# Tuning a nanobody against a barstar family protein

The target is a barstar family protein from an uncultured Friedmanniella species, and the sequence used may be just one domain of it.

Target: MAGEEPGADGLTWLEPDQLGEALALWRAEHPEGTVLELRGERAADRSAFFDEAATAWSLPSWFGRNWDALYDALNDLSWLDRPACLLVVHRADRLLRDSPEQREVLLRVLADASRRWADNPGPGTFTTLLVTDGDTAGG

The binder is a 113-residue nanobody, numbered sequentially along its chain rather than by an antibody scheme.

Starting design: DVQLQASGGGSVQAGGSLRLSCVASQNISDFRSVGWYRQVPGSQRERVALIYKGRTDYAGSVEGRFTISRDNAKNSIYLQMNNLKPEDSAVYYCRAAGRDYYWGQGTQVTVSS

Co-folded model of the target and the binder:
């Protein structure tokens, strides 16, 4: 029960042992969807984040490496093979760890994109699961 | 509901050219993304060419040899393939996407050395 509802930031934070069930439920609801994965430990600053995202999300080579371009793309998703998309961020505690202000911007971008897809009926969807390493209560 | 019909595949010798065509049953001007994908048996389908928001993108292996284009008046998507290599042999699929995603039936391309 705890950890399955969006937090105050409009995002879903999970502990690692909750991920298996969340994935299974999402896949049952979206059998033709795609799961994109981002490794937070490999995305510690802005440049590392966009490198990881370009590969993980198959972004076009000309993609602008800025938050406005990312938000626009996440509200489109049409370059992806499938209309339903789940983004899993592993080790989300490490995501943009070296750039805290940019981490706040990214989290807002992810939440806003998810809300826009939820408000827009159709086969497309965008949902984010942020997975923390084990002990999120401060260690 | 949109249906896509791909054609133009065939057999050619290395160095040759082929032009694939994909005709949509309905107006494709509203699709923000059109592309060509290819698949070799036992492998995952790979994107080789994309037009997204009016800009093109190509897989590195086909850059400079393949050209994607669209003709909205004819509801058609094309792939011009030049200087073909044996590794280009695959089933090619066209795709059109916006809110909904539509795939064409594959057309076989076989390049012999």
């Amino acid at each position: 029960m705890a950890g399955e509802e969006p937090g105050a930031d409009g995002l879903t934070w999970l502990e690692p042992d909750q991920l298996g069930e969340a994935l299974a439920l999402w896949r049952a609801e979206h059998p033709e969807g795609t799961v994109l994965e981002l490794r937070g430990e490999r995305a510690a600053d802005r440049s590392a984040f966009f490198d990881e995202a370009a590969t993980a999300w198959s972004l076009p080579s000309w993609f602008g490496r800025n938050w406005d371009a990312l938000y626009d793309a996440l509200n489109d998703l049409s370059w992806l093979d499938r209309p339903a998309c789940l983004l899993v961020v592993h080790r989300a505690d490490r995501l943009l760890r070296d750039s805290p202000e940019q981490r706040e911007v990214l989290l807002r971008v992810l939440a806003d994109a998810s809300r826009r897809w939820a408000d827009n009926p159709g086969p497309g969807t965008f949902t984010t699961l942020l997975v923390t390493d084990g002990d999120t209560a401060g260690g | 509901d949109v249906q896509l019909q791909a054609s133009g595949g065939g057999s050619v010798q290395a160095g040759g050219s082929l032009r694939l065509s994909c005709v949509a049953s309905q107006n494709i001007s509203d699709f923000r993304s059109v592309g060509w994908y290819r698949q070799v048996p036992g492998s995952q389908r790979e994107r080789v060419a994309l037009i997204y928001k009016g800009r093109t993108d190509y897989a590195g292996s086909v850059e400079g040899r393949f050209t994607i284009s669209r003709d909205n008046a004819k509801n058609s998507i094309y792939l011009q393939m030049n200087n073909l290599k044996p590794e280009d042999s695959a089933v090619y699929y066209c795709r059109a996407a916006g809110r909904d995603y539509y795939w064409g039936q594959g057309t076989q391309v076989t390049v012999s050395s």

The site combines helix and loop. On the target, the stretch from D76 to P83 offers acidic side chains and exposed backbone, and a neighboring loop carries P60, S61 and W62. Every structure and binding outcome here is predicted, not measured. Each variant is built from and compared with the baseline, the best design up to that point.

## T56P

The binder's T56, in CDR2, hydrogen-bonds through its backbone to the target's W62. After T56P, predicted affinity is level with the baseline's, and the change is not kept. Proline retains the bond, so the threonine side chain seems dispensable. Elsewhere, the binder's R32 gains a salt bridge to target D72, binder L50 settles against target W79, and binder Y101 loses a bond to target R82.

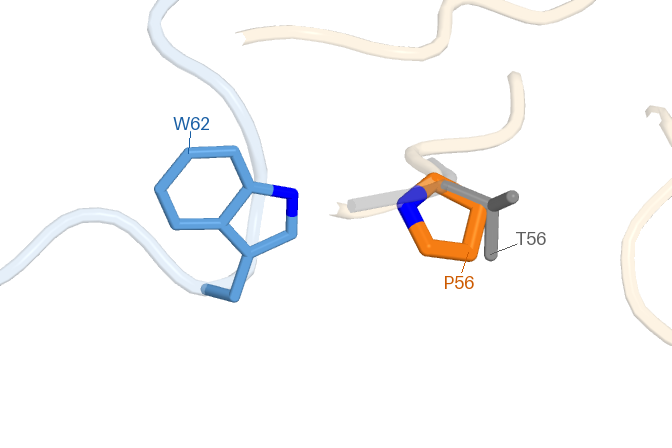
T56P beside the target's W62, with the old side chain in gray, the new one in orange and target residues in blue. Throughout, dashed lines are the polar contacts of just the one model drawn; the text goes by what most predictions agree on, which may be fewer bonds.

## G98S

The binder's G98, in CDR3, only grazes the target's S78. With G98S, computed affinity is neither raised nor lowered, so the baseline stands. Serine makes the same glancing contact, apparently adding little.

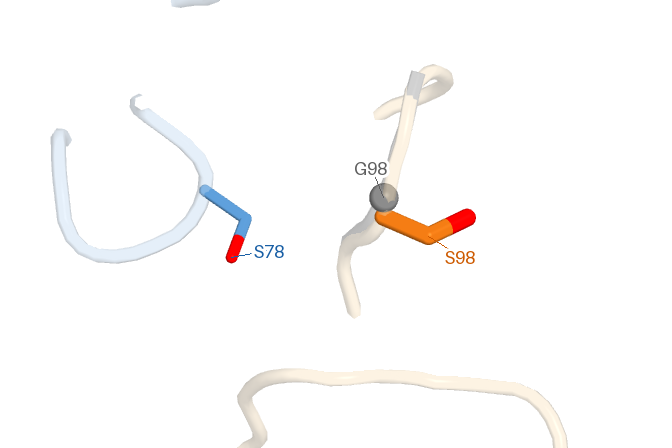
G98S beside the target's S78.

## A97Y

Next door, the binder's A97 also just brushes the target's S78. For the A97Y variant, we'd expect weaker binding than the baseline's, and it is dropped. No reliable complex emerges. A light contact need not mean spare room, and the tyrosine ring may be too large here.

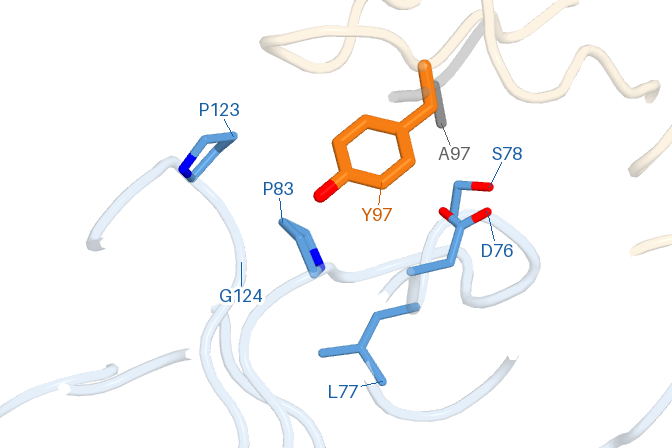
A97Y with the target's D76, L77, S78 and P83.

## S33D + R95F + Y101F

The binder's S33, in CDR1, rests on the target's S78 and hydrogen-bonds to its backbone. In CDR3, R95 bonds to the backbone of target S78 and L80, while Y101 bonds to that of L77, L80 and R82 and lies along the loop. If the binder takes on all three changes, its predicted engagement is severely impaired, and none is kept.

The variant finds no dependable pose. Phenylalanine side chains cannot donate hydrogen bonds, and aspartate brings negative charge to an acidic site, but the blame cannot be divided.

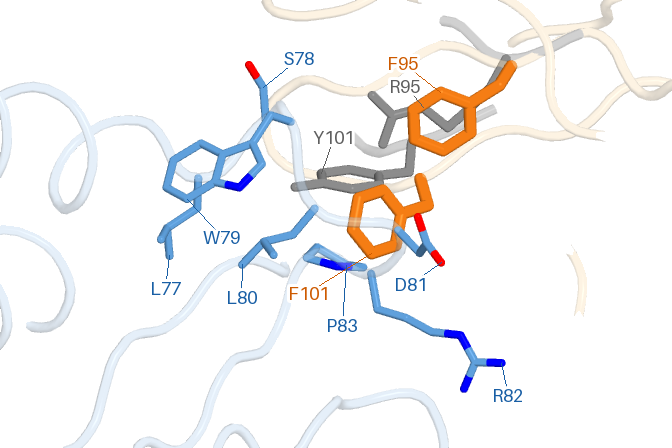
Y101F and R95F with the target's L77 to P83, the two designs overlaid.

## S33R

This variant changes only the binder's S33, which sits against the target's S78. It is predicted to be by far the weaker binder and is discarded, with no convincing placement on the target. Although arginine complements the site's charge, it probably cannot fit where serine does.

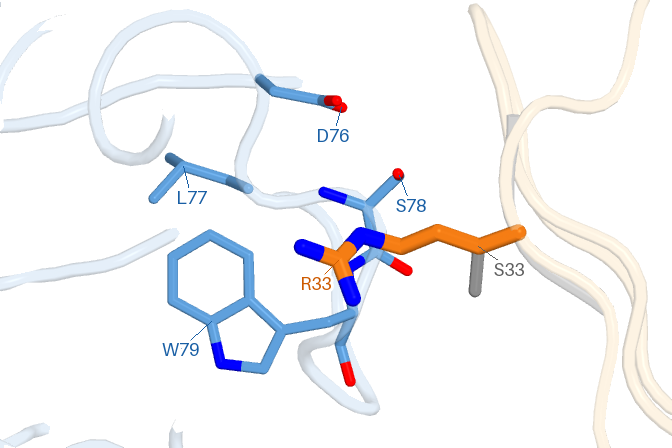
S33R with the target's D76 to W79, the two designs overlaid.

## Y52F + T56P + A97Y

The binder's Y52, in CDR2, packs against the target's W62, D76 and W79 and hydrogen-bonds to D76. Binder T56 bonds to target W62, and binder A97 skims target S78. After these changes, the model shows a large loss in affinity and no settled pose, so the baseline stays.

A97Y is already unfavorable alone, while T56P is neutral. Losing the Y52 hydroxyl may add to the damage, but that is not tested separately.

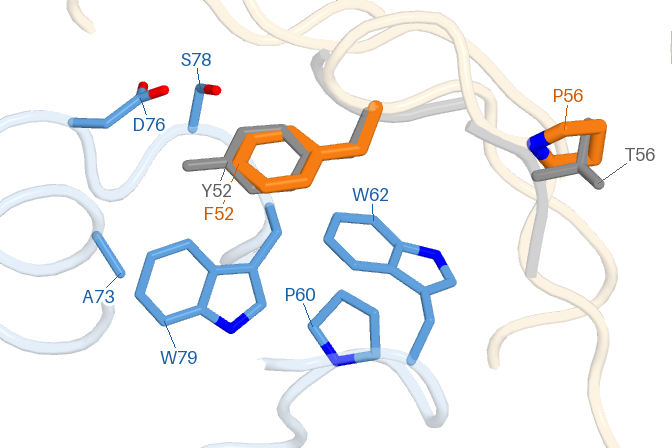
Y52F and T56P with the target's P60, W62, D76 and W79, the two designs overlaid.

## T56N + A97P + R99K

Consider changing the binder's T56 and A97, beside target W62 and S78, together with CDR3's R99, which hydrogen-bonds to the backbone of target P121. Predicted affinity is sharply lowered, and the set is rejected. No trustworthy structure results. Proline might distort CDR3, and lysine offers fewer hydrogen-bond donors than arginine, but no single cause is established.

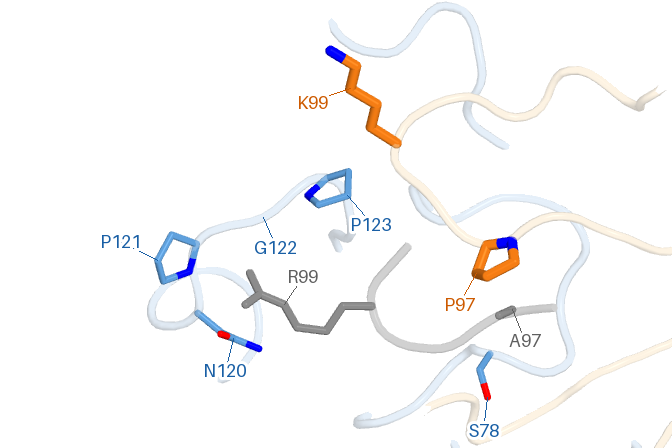
R99K and A97P with the target's S78 and N120 to P123, the two designs overlaid.

## K53N

The binder's K53, in CDR2, lies at the fringe of the target's D72 and D76. For K53N, we'd expect weaker binding, so lysine stays. The pose becomes uncertain, which such faint contacts do not explain. Longer-range attraction to the two aspartates is one possibility.

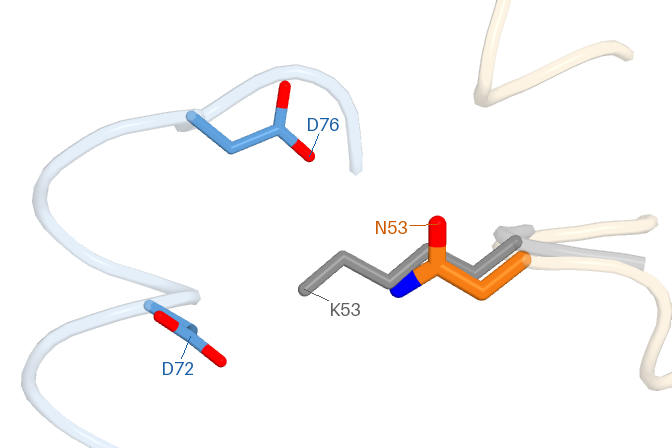
K53N with the target's D72 and D76.

## R95N + G98S + Y101R

The binder's R95 and Y101 both hydrogen-bond to backbone within the target's L77 to R82 stretch, and binder G98 grazes target S78. If the binder takes on this trio, its engagement will likely be enhanced. The variant becomes the baseline.

N95 makes no steady contact, and S98 remains peripheral. R101 bonds to the backbone of target D76, L77 and L80 and packs on D81 and P83. Elsewhere, binder A97 closes onto target S78, binder R99 bonds to the backbone of target N75, and binder R32 adds a salt bridge to target D72. Binder Y52 lets go of target D76.

Arginine's several donors suit exposed carbonyls, so R101 plausibly takes over work done by both R95 and Y101. Still, the gain belongs to the set.

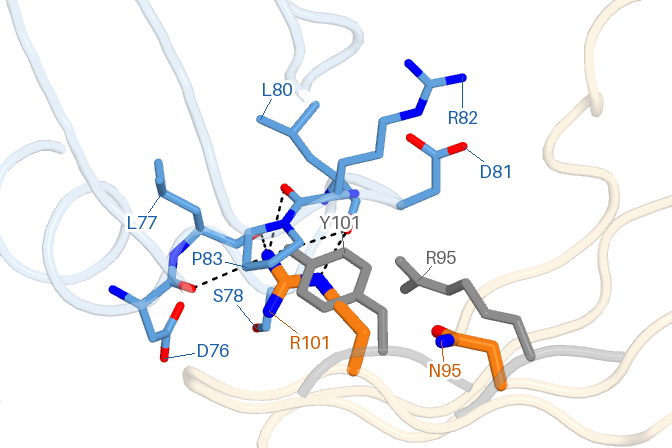
Y101R and R95N with the target's D76 to S78 and L80 to P83.

## R32T

The binder's R32, in CDR1, now forms salt bridges with the target's D72 and D76. The R32T variant is computed to be the stronger binder and becomes the baseline.

Threonine gives up both bridges, but hydrogen-bonds to target D76 and packs against D76 and S78. Exposed salt bridges often yield little once the cost of shedding water and fixing a flexible side chain is paid. A short polar residue may simply fit more snugly.

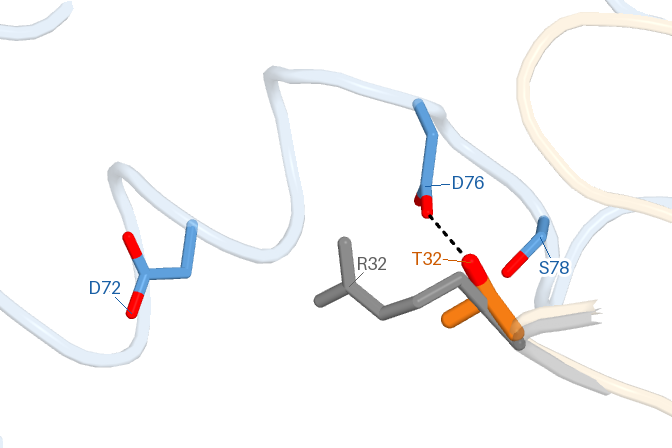
R32T with the target's D72, D76 and S78.

## S33L + L50P + R55L

The binder's S33 contacts the target's S78, while in CDR2, L50 packs on target W79 and R55 on target W62. After these changes, predicted affinity falls steeply, and the baseline is retained.

The nanobody docks differently, with L33 on target W67, D68 and Y71, P50 near D68, and L55 on E101 and Q102. Bulk at 33 or a proline in the strand at 50 could each disrupt the original fit.

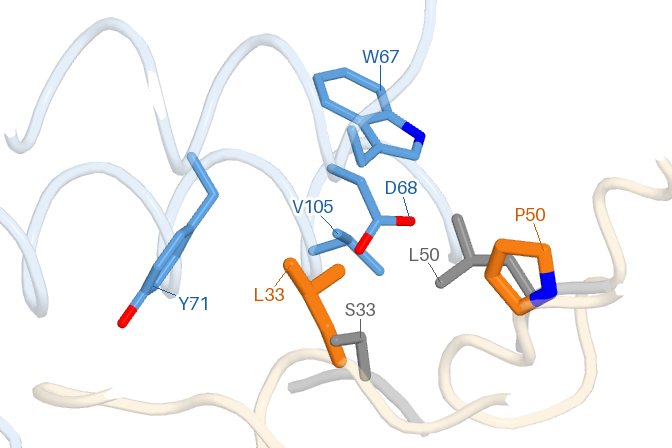
S33L and L50P with the target's W67, D68, Y71 and V105, the two designs overlaid.

## R55W + T56P + S98K

Consider the binder's R55 and T56, both at the target's W62, and its S98, lightly touching target D76 and S78. With these replaced, modelled affinity is greatly lowered, and the changes are dropped.

The pose shifts. W55 lies on target P121 to P123, P56 hovers near N120 and P121, and the K98 backbone bonds to S78 and W79. Since T56P was tolerated earlier, suspicion leans toward the other two changes.

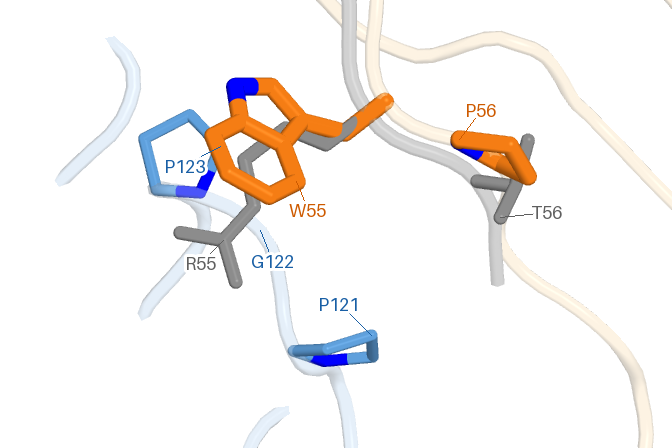
R55W and T56P with the target's P121 to P123, the two designs overlaid.

## L50P + Y52W + T56P

The binder's L50, Y52 and T56 together cover the target's W62 and W79. For this variant, we'd expect much weaker binding, and it is set aside.

In an altered pose, W52 moves onto target L77, R82, P83 and P123 and bonds to the backbone of L80 and D81. Neither proline holds a steady contact. One well-connected tryptophan apparently cannot make up for the original CDR2 surface.

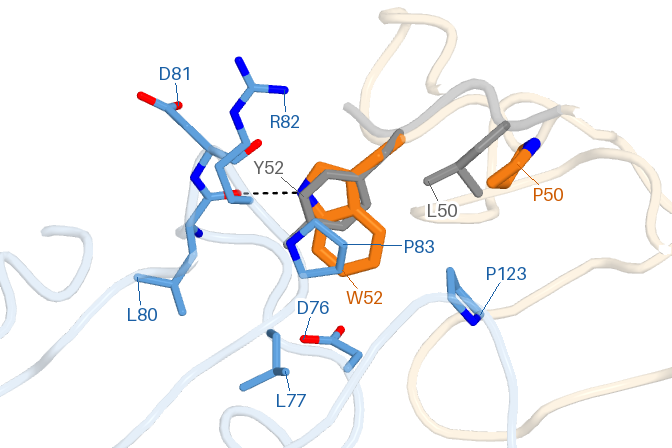
Y52W and L50P with the target's L77, L80 to P83 and P123, the two designs overlaid.

## D100N

The binder's D100, in CDR3, scarcely reaches the target's P123. If the binder takes on D100N, its engagement will likely be preserved, leaving the baseline unchanged. Asparagine packs on that proline, but neither the closer contact nor the lost charge seems to matter at this edge.

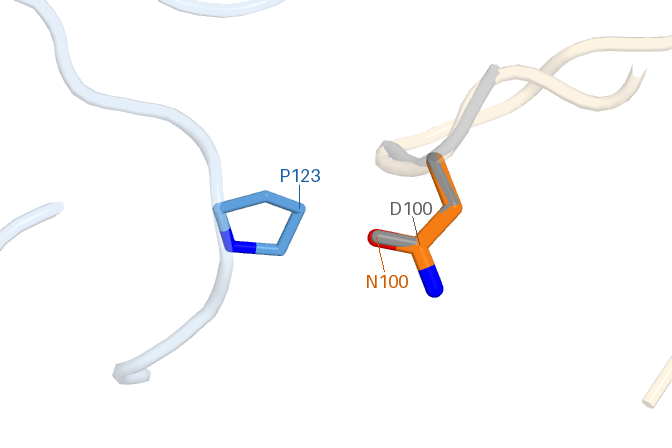
D100N beside the target's P123.

## L50P + Y52R + S98L

The binder's L50 and Y52 share the target's W79, Y52 also meets target W62, and binder S98 skirts target D76 and S78. This variant is predicted to be much the weaker binder and is not kept. It has no reliable pose. Every variant containing L50P fares badly, which fits a disturbed strand, though the change never appears alone.

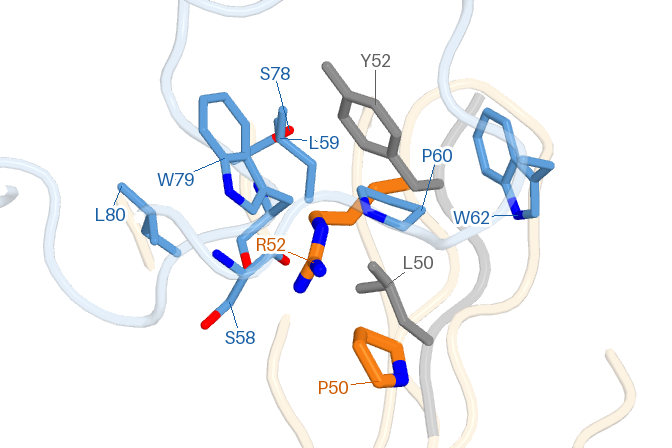
Y52R and L50P with the target's P60, W62 and W79, the two designs overlaid.

## T56F + R99Y + R101H

Binder T56 bonds to target W62. Binder R99 bonds to the backbone of target N75 and packs on D76 and W117, while binder R101 bonds to the backbone of target L77 and L80. After these changes, computed affinity drops heavily, and the baseline holds.

No credible complex forms. Removing two arginines plausibly costs both backbone bonds and attraction to the acidic surface, although F56 may contribute.

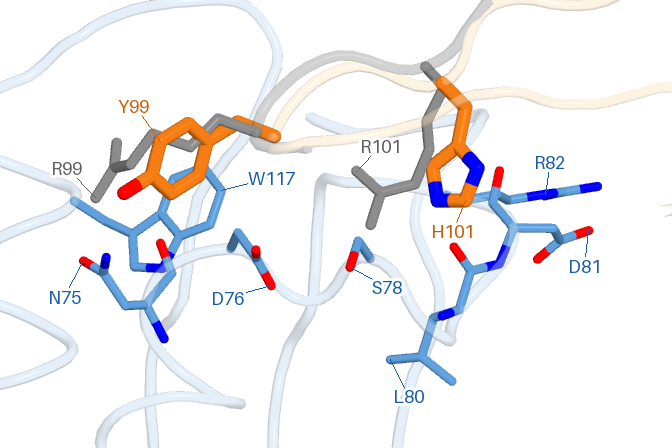
R99Y and R101H with the target's N75, D76, L80 and W117, the two designs overlaid.

## R101I

Consider the binder's R101 alone, which bonds to the backbone of target L77 and L80 and packs on D81 and P83. With isoleucine there, predicted affinity is lowered, so arginine stays.

I101 keeps the packing but loses the hydrogen bonds, and binder L50 slips off target W79. Filling the space is apparently not enough without a donor for the target's backbone.

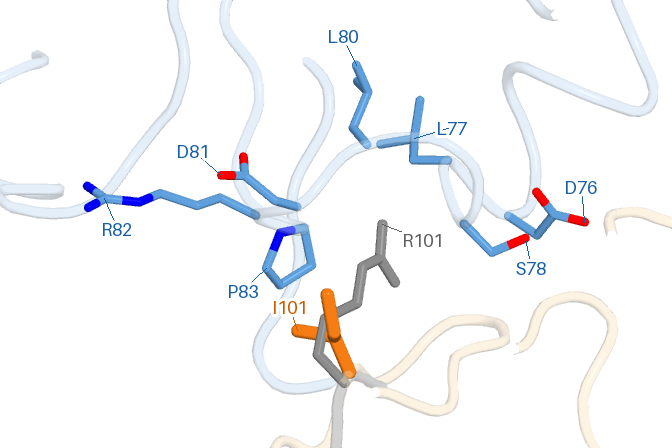
R101I with the target's L77, L80, D81 and P83.

## S33A

The binder's S33 still packs on the target's S78 and hydrogen-bonds to its backbone. For S33A, we'd expect stronger binding, and it becomes the baseline.

Alanine keeps the packing without the bond. The hydroxyl may not have repaid the cost of its burial. Together with the poor showing of larger residues here, this suggests a tight space where small size matters most.

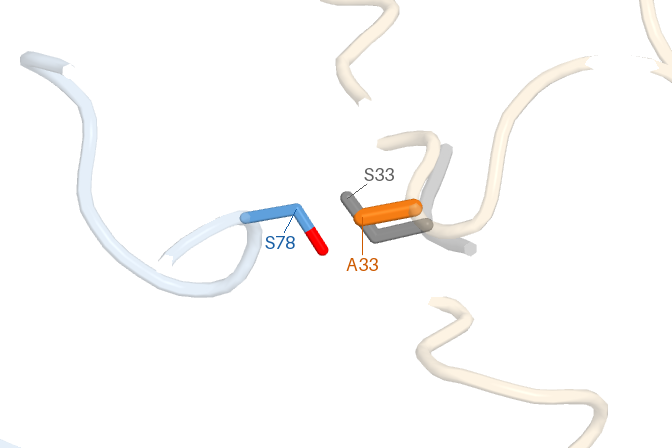
S33A beside the target's S78.

## The resulting design

The best design carries R32T + S33A + R95N + G98S + Y101R. It is predicted to bind far better than the start, with a confidently modelled interface.

Final design: DVQLQASGGGSVQAGGSLRLSCVASQNISDFTAVGWYRQVPGSQRERVALIYKGRTDYAGSVEGRFTISRDNAKNSIYLQMNNLKPEDSAVYYCNAASRDRYWGQGTQVTVSS

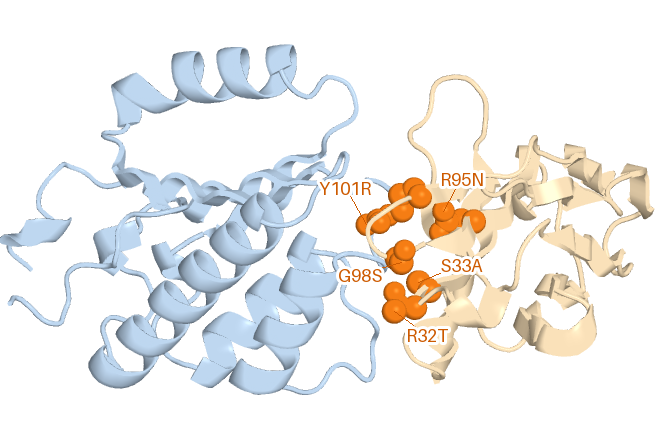
The final complex, with the target in pale blue, the binder in pale orange and side chains that differ from the start as orange spheres.

## What this target wants from a binder

The predictions favor small side chains around the target's D76 and S78: a short polar threonine at binder position 32, and alanine at 33 and 97. They also favor hydrogen-bond donors that reach exposed target backbone, with binder R101 serving L77, L80 and R82, and binder R99 serving N75.

The best models keep the binder's aromatic Y52 against target W62 and W79, its R55 and T56 backbone at W62, and its D57 at P60 and S61. The framework contributes too, though it is never varied. Binder R47 bonds to the backbone of target S58 and W79, and binder Y37, R45 and W103 gather around target D81.

The predictions argue against bulk at binder positions 33 and 97, a purely hydrophobic residue at 101, and trading K53 for asparagine. Proline at 50 is suspect, on evidence from combined changes only. Modest substitutions at 98 and 100 make little difference. Even on this acidic site, a close fit can be favored over a salt bridge.